# Mutations in a minibinder designed against an AsnC/Lrp ligand-binding domain

The target is an AsnC/Lrp ligand-binding domain-containing transcription regulator from Nanoarchaeota, possibly a single domain of the full protein. Its site combines an exposed β-strand with an adjacent helical surface carrying hydrophobic and arginine side chains.

Target sequence: MIEAYILVNVKPGKEKDLVENLTKEIGNSLISADIVYGEYDVILKVRIESFNELRNTVVEKIRKLDYVERTITLIVAS

Starting 68-residue minibinder: GKSFRDMSLDEARRFVERARRAFGGELRVAPGPPIVPPDWLSVEIVPDDPNERVLVPMPAELARAVAQ

Predicted structure:
Amino acid sequence: MIEAYILVNVKPGKEKDLVENLTKEIGNSLISADIVYGEYDVILKVRIESFNELRNTVVEKIRKLDYVERTITLIVAS
Amino acid sequence: GKSFRDMSLDEARRFVERARRAFGGELRVAPGPPIVPPDWLSVEIVPDDPNERVLVPMPAELARAVAQ
């Protein structure tokens, strides 16, 4: 299993839309999603089986949303 | 545990190379995110899109060696 945090900036007012979309799209792989104040808008924690799955089923789905502006993926060793 | 503190250089290189293959791009050293321990840096996998960053935080000496 691989754990990662994904820090996301979205267009103003789209924070809840991101959380709802990802809850539907990746289900059990989404461990937590928090709307925050500061440099980033949403912090996601995911647990998935491979780096290919992380890239293709999580990060790329996030980045394809038209209201997502930037992402930072932090890969943790666990 | 599988902390980077406990990984050899070879283990860290293999872990990062698996990530690099999946995300695509070159490696470089970058500052660690704010939530990591002191004396940590990131090995960054630099993708084609400037709006995406992919970071693997680890102890600074290990990061420098892996990204070399």

All structures and effects on binding are computed, not measured. Mutations are made in the binder, and each design is compared with its parent, the best design up to that point.

## Leu55→Glu/Pro57→Asp

Binder Leu55 lies against target Ile72 and Leu74 and pairs its backbone with Thr73 and Ile75, while binder Pro57 grazes Ile75. The mutations give a much worse predicted binder. Backbone pairing survives, but Asp57 makes no stable contact and binder Pro33 loses target Leu74. Placing carboxylates beside a hydrophobic surface is probably costly.

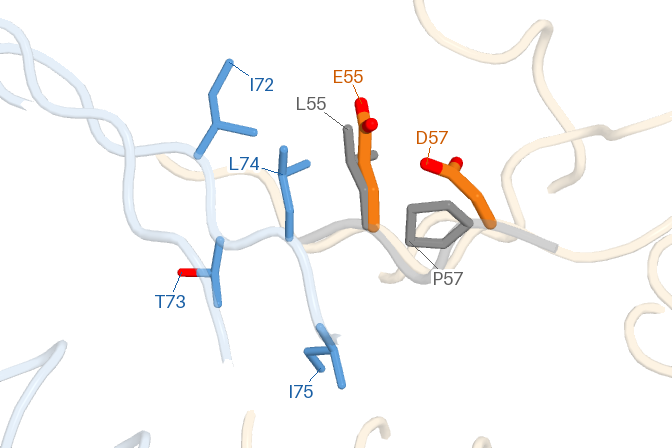
Leu55→Glu/Pro57→Asp beside target Ile72, Thr73, Leu74 and Ile75, with old side chains gray, new ones orange and target residues blue. These views use one predicted model apiece and draw its polar contacts as dashes; the description keeps to bonds found in a majority of the models.

## Phe15→Tyr/Leu55→Ile

Phe15, in the binder's first helix, touches target Phe51 and Ile75, and binder Leu55 covers Ile72 and Leu74. The predicted effect on binding is strongly negative. Both replacements keep their partners, so contacts do not explain the loss. A buried hydroxyl or an ill-fitting β-branched side chain could be responsible.

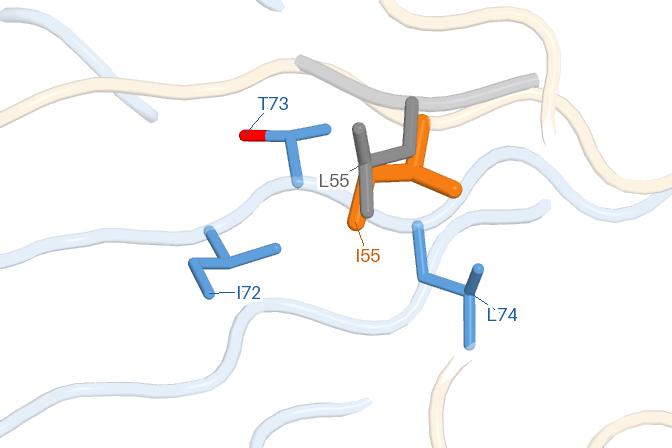
Leu55→Ile with target Ile72, Thr73 and Leu74.

## Arg18→Ala/Glu52→Asp

The binder's helical Arg18 touches target Phe51, and its strand residue Glu52 forms a salt bridge with Arg63 while lying near the like-charged Glu60. In the model, the pair seems inconsequential for binding. Ala18 still reaches Phe51, and Asp52 keeps the bridge and hydrogen-bonds to target Thr71. Neither long side chain appears necessary.

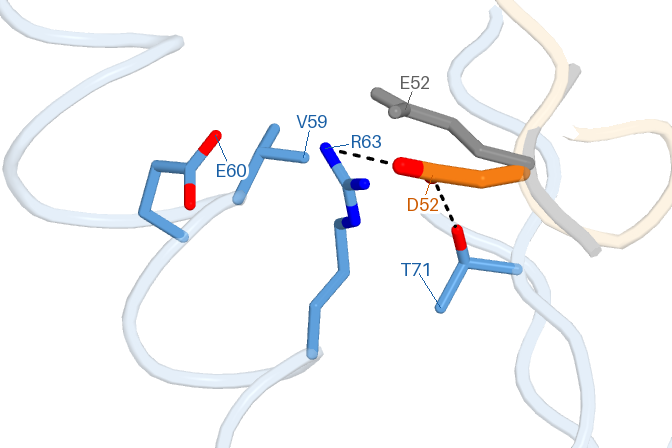
Glu52→Asp with target Val59, Glu60, Arg63 and Thr71.

## Arg18→His/Phe23→Tyr

Binder Arg18 meets target Phe51, and Phe23, on the same helix, rests against Leu54, Arg55 and Val59. Predicted affinity decreases relative to the parent. His18 retains Phe51, but Tyr23 keeps only Arg55, and binder Ala22 loses its backbone hydrogen bond to that arginine. The added hydroxyl may displace the ring, although histidine could also contribute.

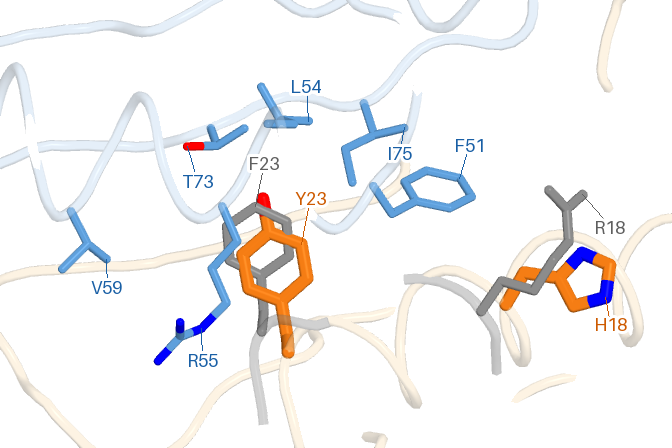
Arg18→His/Phe23→Tyr with target Phe51, Leu54, Arg55, Val59, Thr73 and Ile75.

## Arg18→Lys/Glu52→Asp

Binder Arg18 and Glu52 contact target Phe51 and Arg63, respectively. Against the parent, this variant ties on predicted affinity. Lys18 stays on Phe51, while Asp52 touches Arg63 and hydrogen-bonds to target Thr71, this time without a salt bridge. That ion pair may therefore be dispensable.

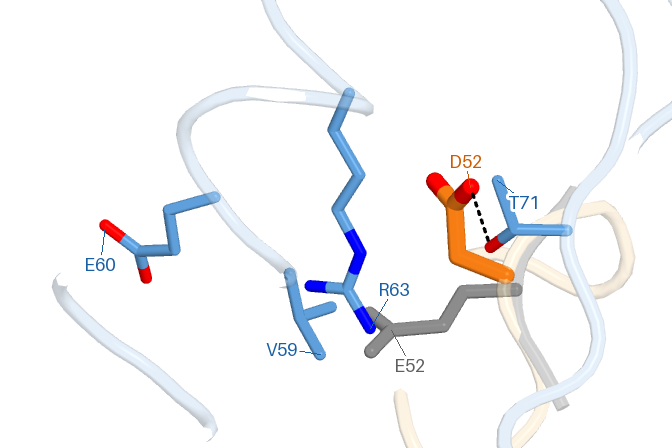
Glu52→Asp with target Val59, Glu60, Arg63 and Thr71.

## Pro33→Tyr

Pro33, in a binder loop, leans on target Leu74. The mutation is expected to leave complex formation unaffected. Tyrosine instead contacts target Leu7, Tyr40 and Ile72 and hydrogen-bonds to Tyr40, perhaps trading one modest interaction for another.

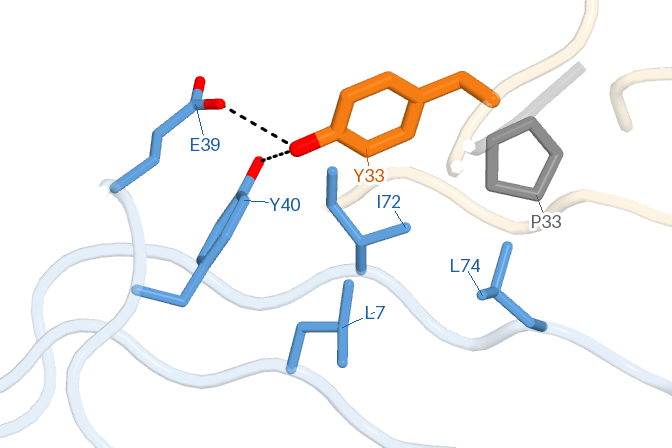
Pro33→Tyr with target Leu7, Glu39, Tyr40, Ile72 and Leu74.

## Phe4→Leu

Phe4, in the binder's N-terminal loop, sits against target Ala77. The mutation yields a better predicted binder and is carried forward. Leucine only brushes target Val76 and Ala77, so added contact does not explain the gain. A smaller side chain may be easier to accommodate at the strand's end.

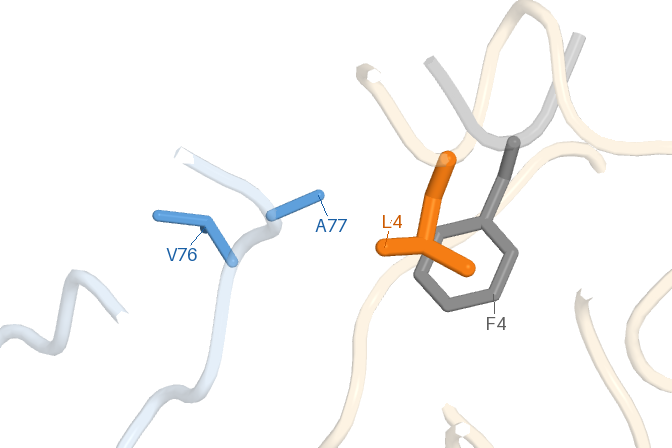
Phe4→Leu with target Val76 and Ala77.

## Glu52→Asn/Val56→Ile

On the binder strand, Glu52 bridges to target Arg63 and Val56 touches Ile75. The computed effect on binding is positive, and this design becomes the parent. Asn52 stays beside Arg63 and exchanges the salt bridge for a hydrogen bond to target Thr71. The larger Ile56 may cover Ile75 more fully, but this design does not separate the two contributions.

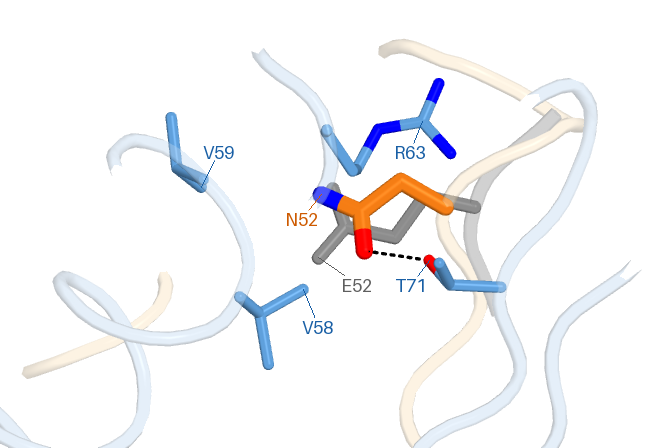
Glu52→Asn with target Val58, Val59, Arg63 and Thr71.

## Lys2→Tyr/Asn52→Ala

Binder Lys2 makes a backbone hydrogen bond with target Ser78, and binder Asn52 touches Arg63 and bonds to Thr71. The pair appears unfavorable to predicted binding. Tyr2 preserves the backbone bond, but Ala52 cannot bond to Thr71, and binder Phe15 loses target Ser78. Either the missing polar group or a shift near the N-terminus could be the cause.

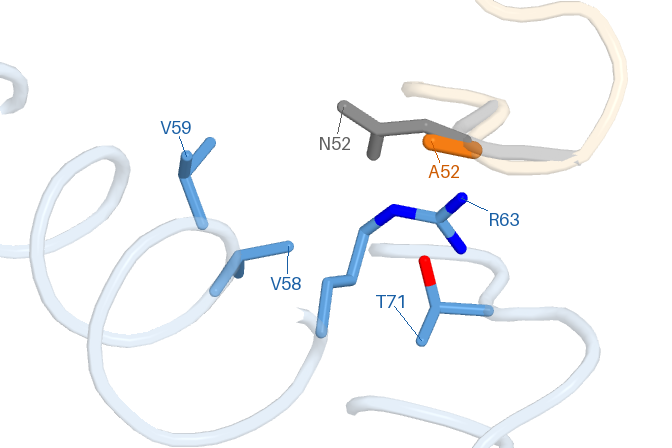
Asn52→Ala with target Val58, Val59, Arg63 and Thr71.

## Arg53→Gln

Binder Arg53 pairs its backbone with target Thr71 and Thr73 and lies against Ile72. The variant's modelled affinity matches the parent's. Glutamine retains all these interactions, suggesting that the backbone matters more here than the charge.

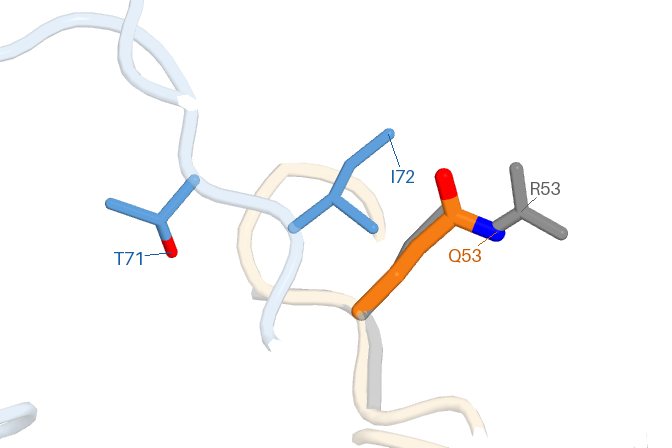
Arg53→Gln with target Thr71 and Ile72.

## Arg18→Leu/Phe23→Asn

Binder Arg18 touches target Phe51, and binder Phe23 now contacts Leu54 and Arg55. The variant is level with the parent on predicted affinity. Leu18 keeps Phe51 and Asn23 keeps only Arg55, while binder Pro33 and Ile35 pick up target Leu7 and Leu74, respectively. Tyr23 also lost Leu54, so that loss alone is unlikely to explain the earlier decline.

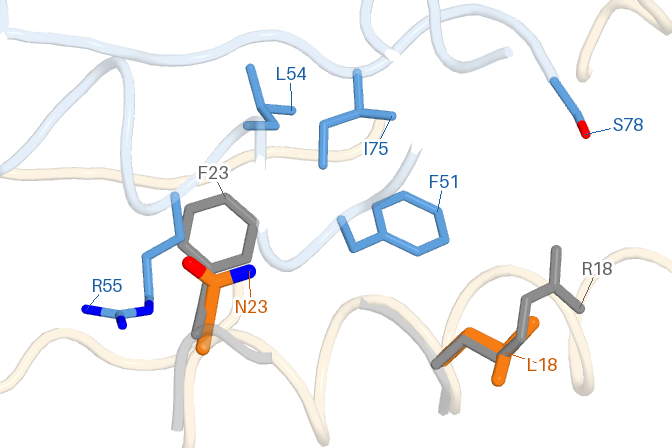
Arg18→Leu/Phe23→Asn with target Phe51, Leu54, Arg55, Ile75 and Ser78.

## Arg18→Ile/Leu55→Gln

Binder Arg18 borders target Phe51, and binder Leu55 spans Ile72 and Leu74. These mutations are predicted to disfavor complex formation. Ile18 retains Phe51, whereas Gln55 keeps its backbone pairing but loses Leu74, and binder Lys2 and Phe15 release target Ser78. Since position 18 has accepted varied residues, the polar amide at 55 is the likelier cause.

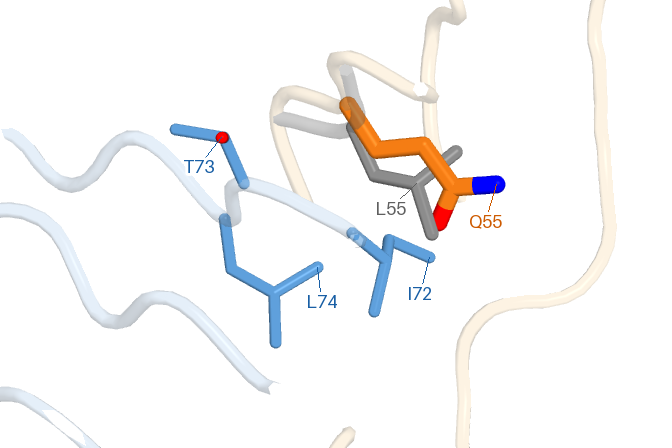
Leu55→Gln with target Ile72, Thr73 and Leu74.

## Pro34→Lys/Pro47→Val

Neither of these binder loop prolines contacts the target consistently. Replacing them gives a better predicted binder, which becomes the parent. The new residues also lack stable contacts, but binder Pro33 gains target Leu7 and binder Ile35 gains Leu74, while binder Asn52 loses its Thr71 bond. The loops may settle more favorably, although the same gains appeared with Arg18→Leu/Phe23→Asn without benefit.

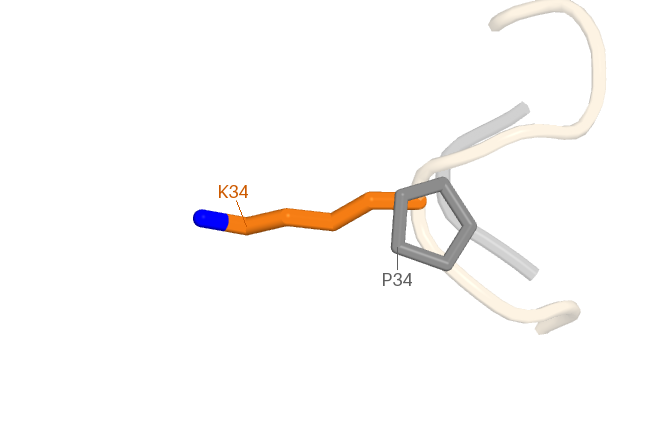
Pro34→Lys, with no target residue close enough to be drawn.

## Arg18→Thr/Ala22→Ser

Binder Arg18 and Ala22 both touch target Phe51, and Ala22 also meets target Asn52. The predicted effect on binding is neutral. These contacts persist, and Ser22 adds a hydrogen bond to target Asn52, which may merely replace one to water.

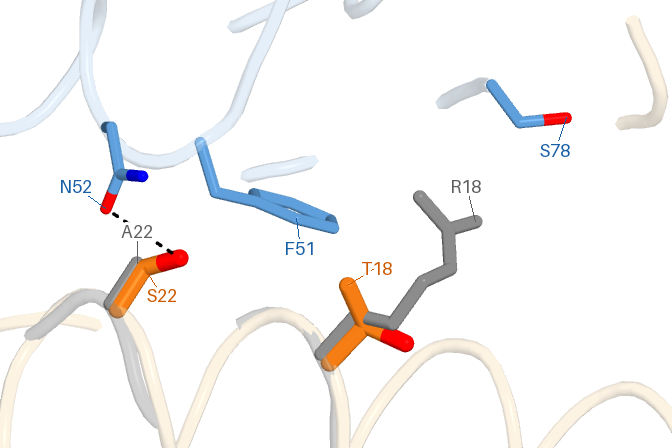
Arg18→Thr/Ala22→Ser with target Phe51, Asn52 and Ser78.

## Ala22→Ser/Pro33→Gly

Binder Ala22 sits against target Phe51 and Asn52, and binder Pro33 against Leu7 and Leu74. Together the mutations seem immaterial to computed binding. Ser22 hydrogen-bonds to target Asn52 and, through its backbone, to Arg55, while Gly33 has no lasting contact. The changes may cancel, or both may matter little.

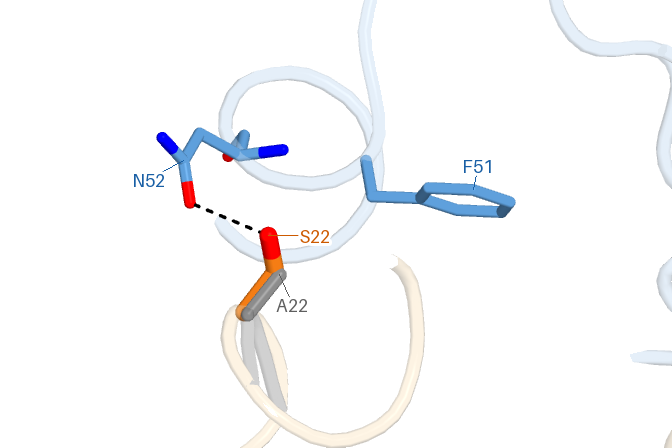
Ala22→Ser with target Phe51 and Asn52.

## Asn52→Glu

Binder Asn52 lies against target Arg63. On reverting it to glutamate, predicted affinity remains comparable to the parent's. The salt bridge returns without benefit, which points to Ile56 as the likelier source of the earlier paired gain, although the binder's loops have since changed.

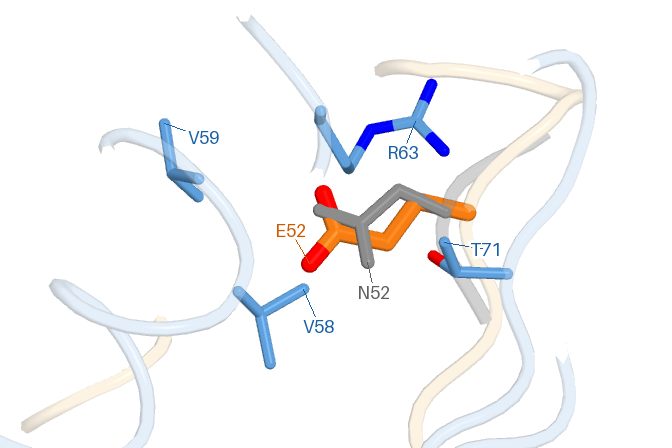
Asn52→Glu with target Val58, Val59, Arg63 and Thr71.

## Asp49→Glu/Leu55→Gln

The binder's loop residue Asp49 forms a salt bridge with target Arg63, and its Leu55 covers Ile72 and Leu74. Against the parent, this variant loses heavily on predicted affinity. Both replacements keep their partners, but binder Lys2 and Phe15 again release target Ser78. Glutamine probably suits the hydrophobic patch poorly even when touching it, though Glu49 may add to the loss.

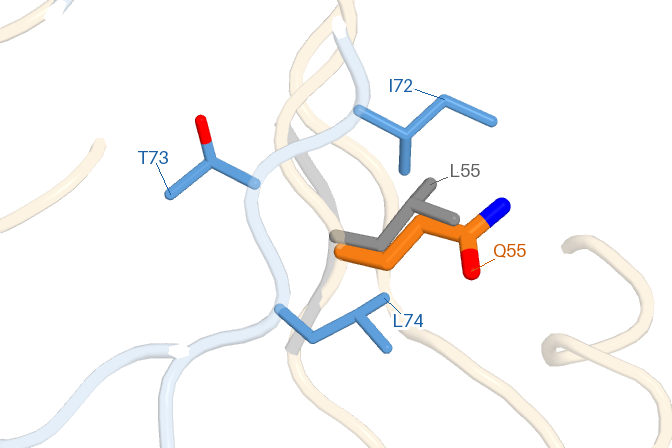
Leu55→Gln with target Ile72, Thr73 and Leu74.

## The final design and what the target favors

The best design carries Phe4→Leu/Pro34→Lys/Pro47→Val/Glu52→Asn/Val56→Ile. It is predicted to bind far better than the starting design, with a confidently modelled interface.

Final sequence: GKSLRDMSLDEARRFVERARRAFGGELRVAPGPKIVPPDWLSVEIVVDDPNNRVLIPMPAELARAVAQ

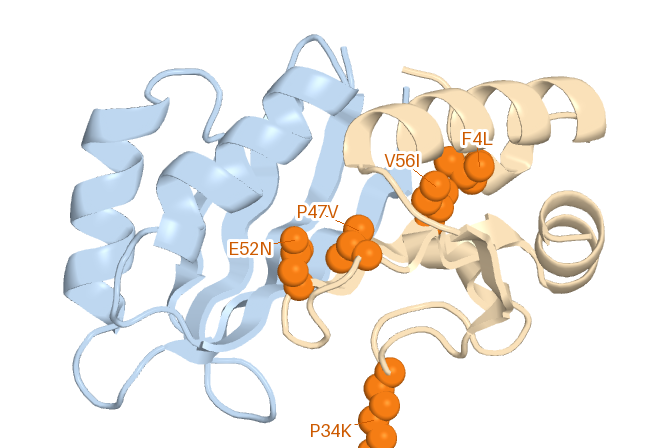
The final complex, with the target pale blue, the binder pale orange and side chains that differ from the start as orange spheres.

The predictions favor a binder strand that pairs, through positions 51, 53 and 55, with the backbone of target Thr71, Thr73 and Ile75. Hydrophobic side chains flank this pairing: binder Leu55 over target Ile72 and Leu74, Ile56 against Ile75, and Phe15 against Phe51 and Ile75. Leucine at 55 looks most important, since every design replacing it fares worse, although each also carries another mutation.

At the periphery, the models prefer leucine to phenylalanine at binder position 4 and favor Lys34 and Val47 together over prolines. Binder Asp49 supplies a salt bridge to target Arg63, and position 52 accepts Asn, Asp or Glu. Binder positions 18, 22, 33 and 53 tolerate change, and extra hydrogen bonds from 22 or 33 bring no predicted gain.

The predictions argue most strongly against charged, polar or β-branched residues at binder position 55. Tyrosine at 2, 15 or 23, histidine or isoleucine at 18, glutamate at 49, alanine at 52 and aspartate at 57 also warrant caution, though each appears only in a paired design.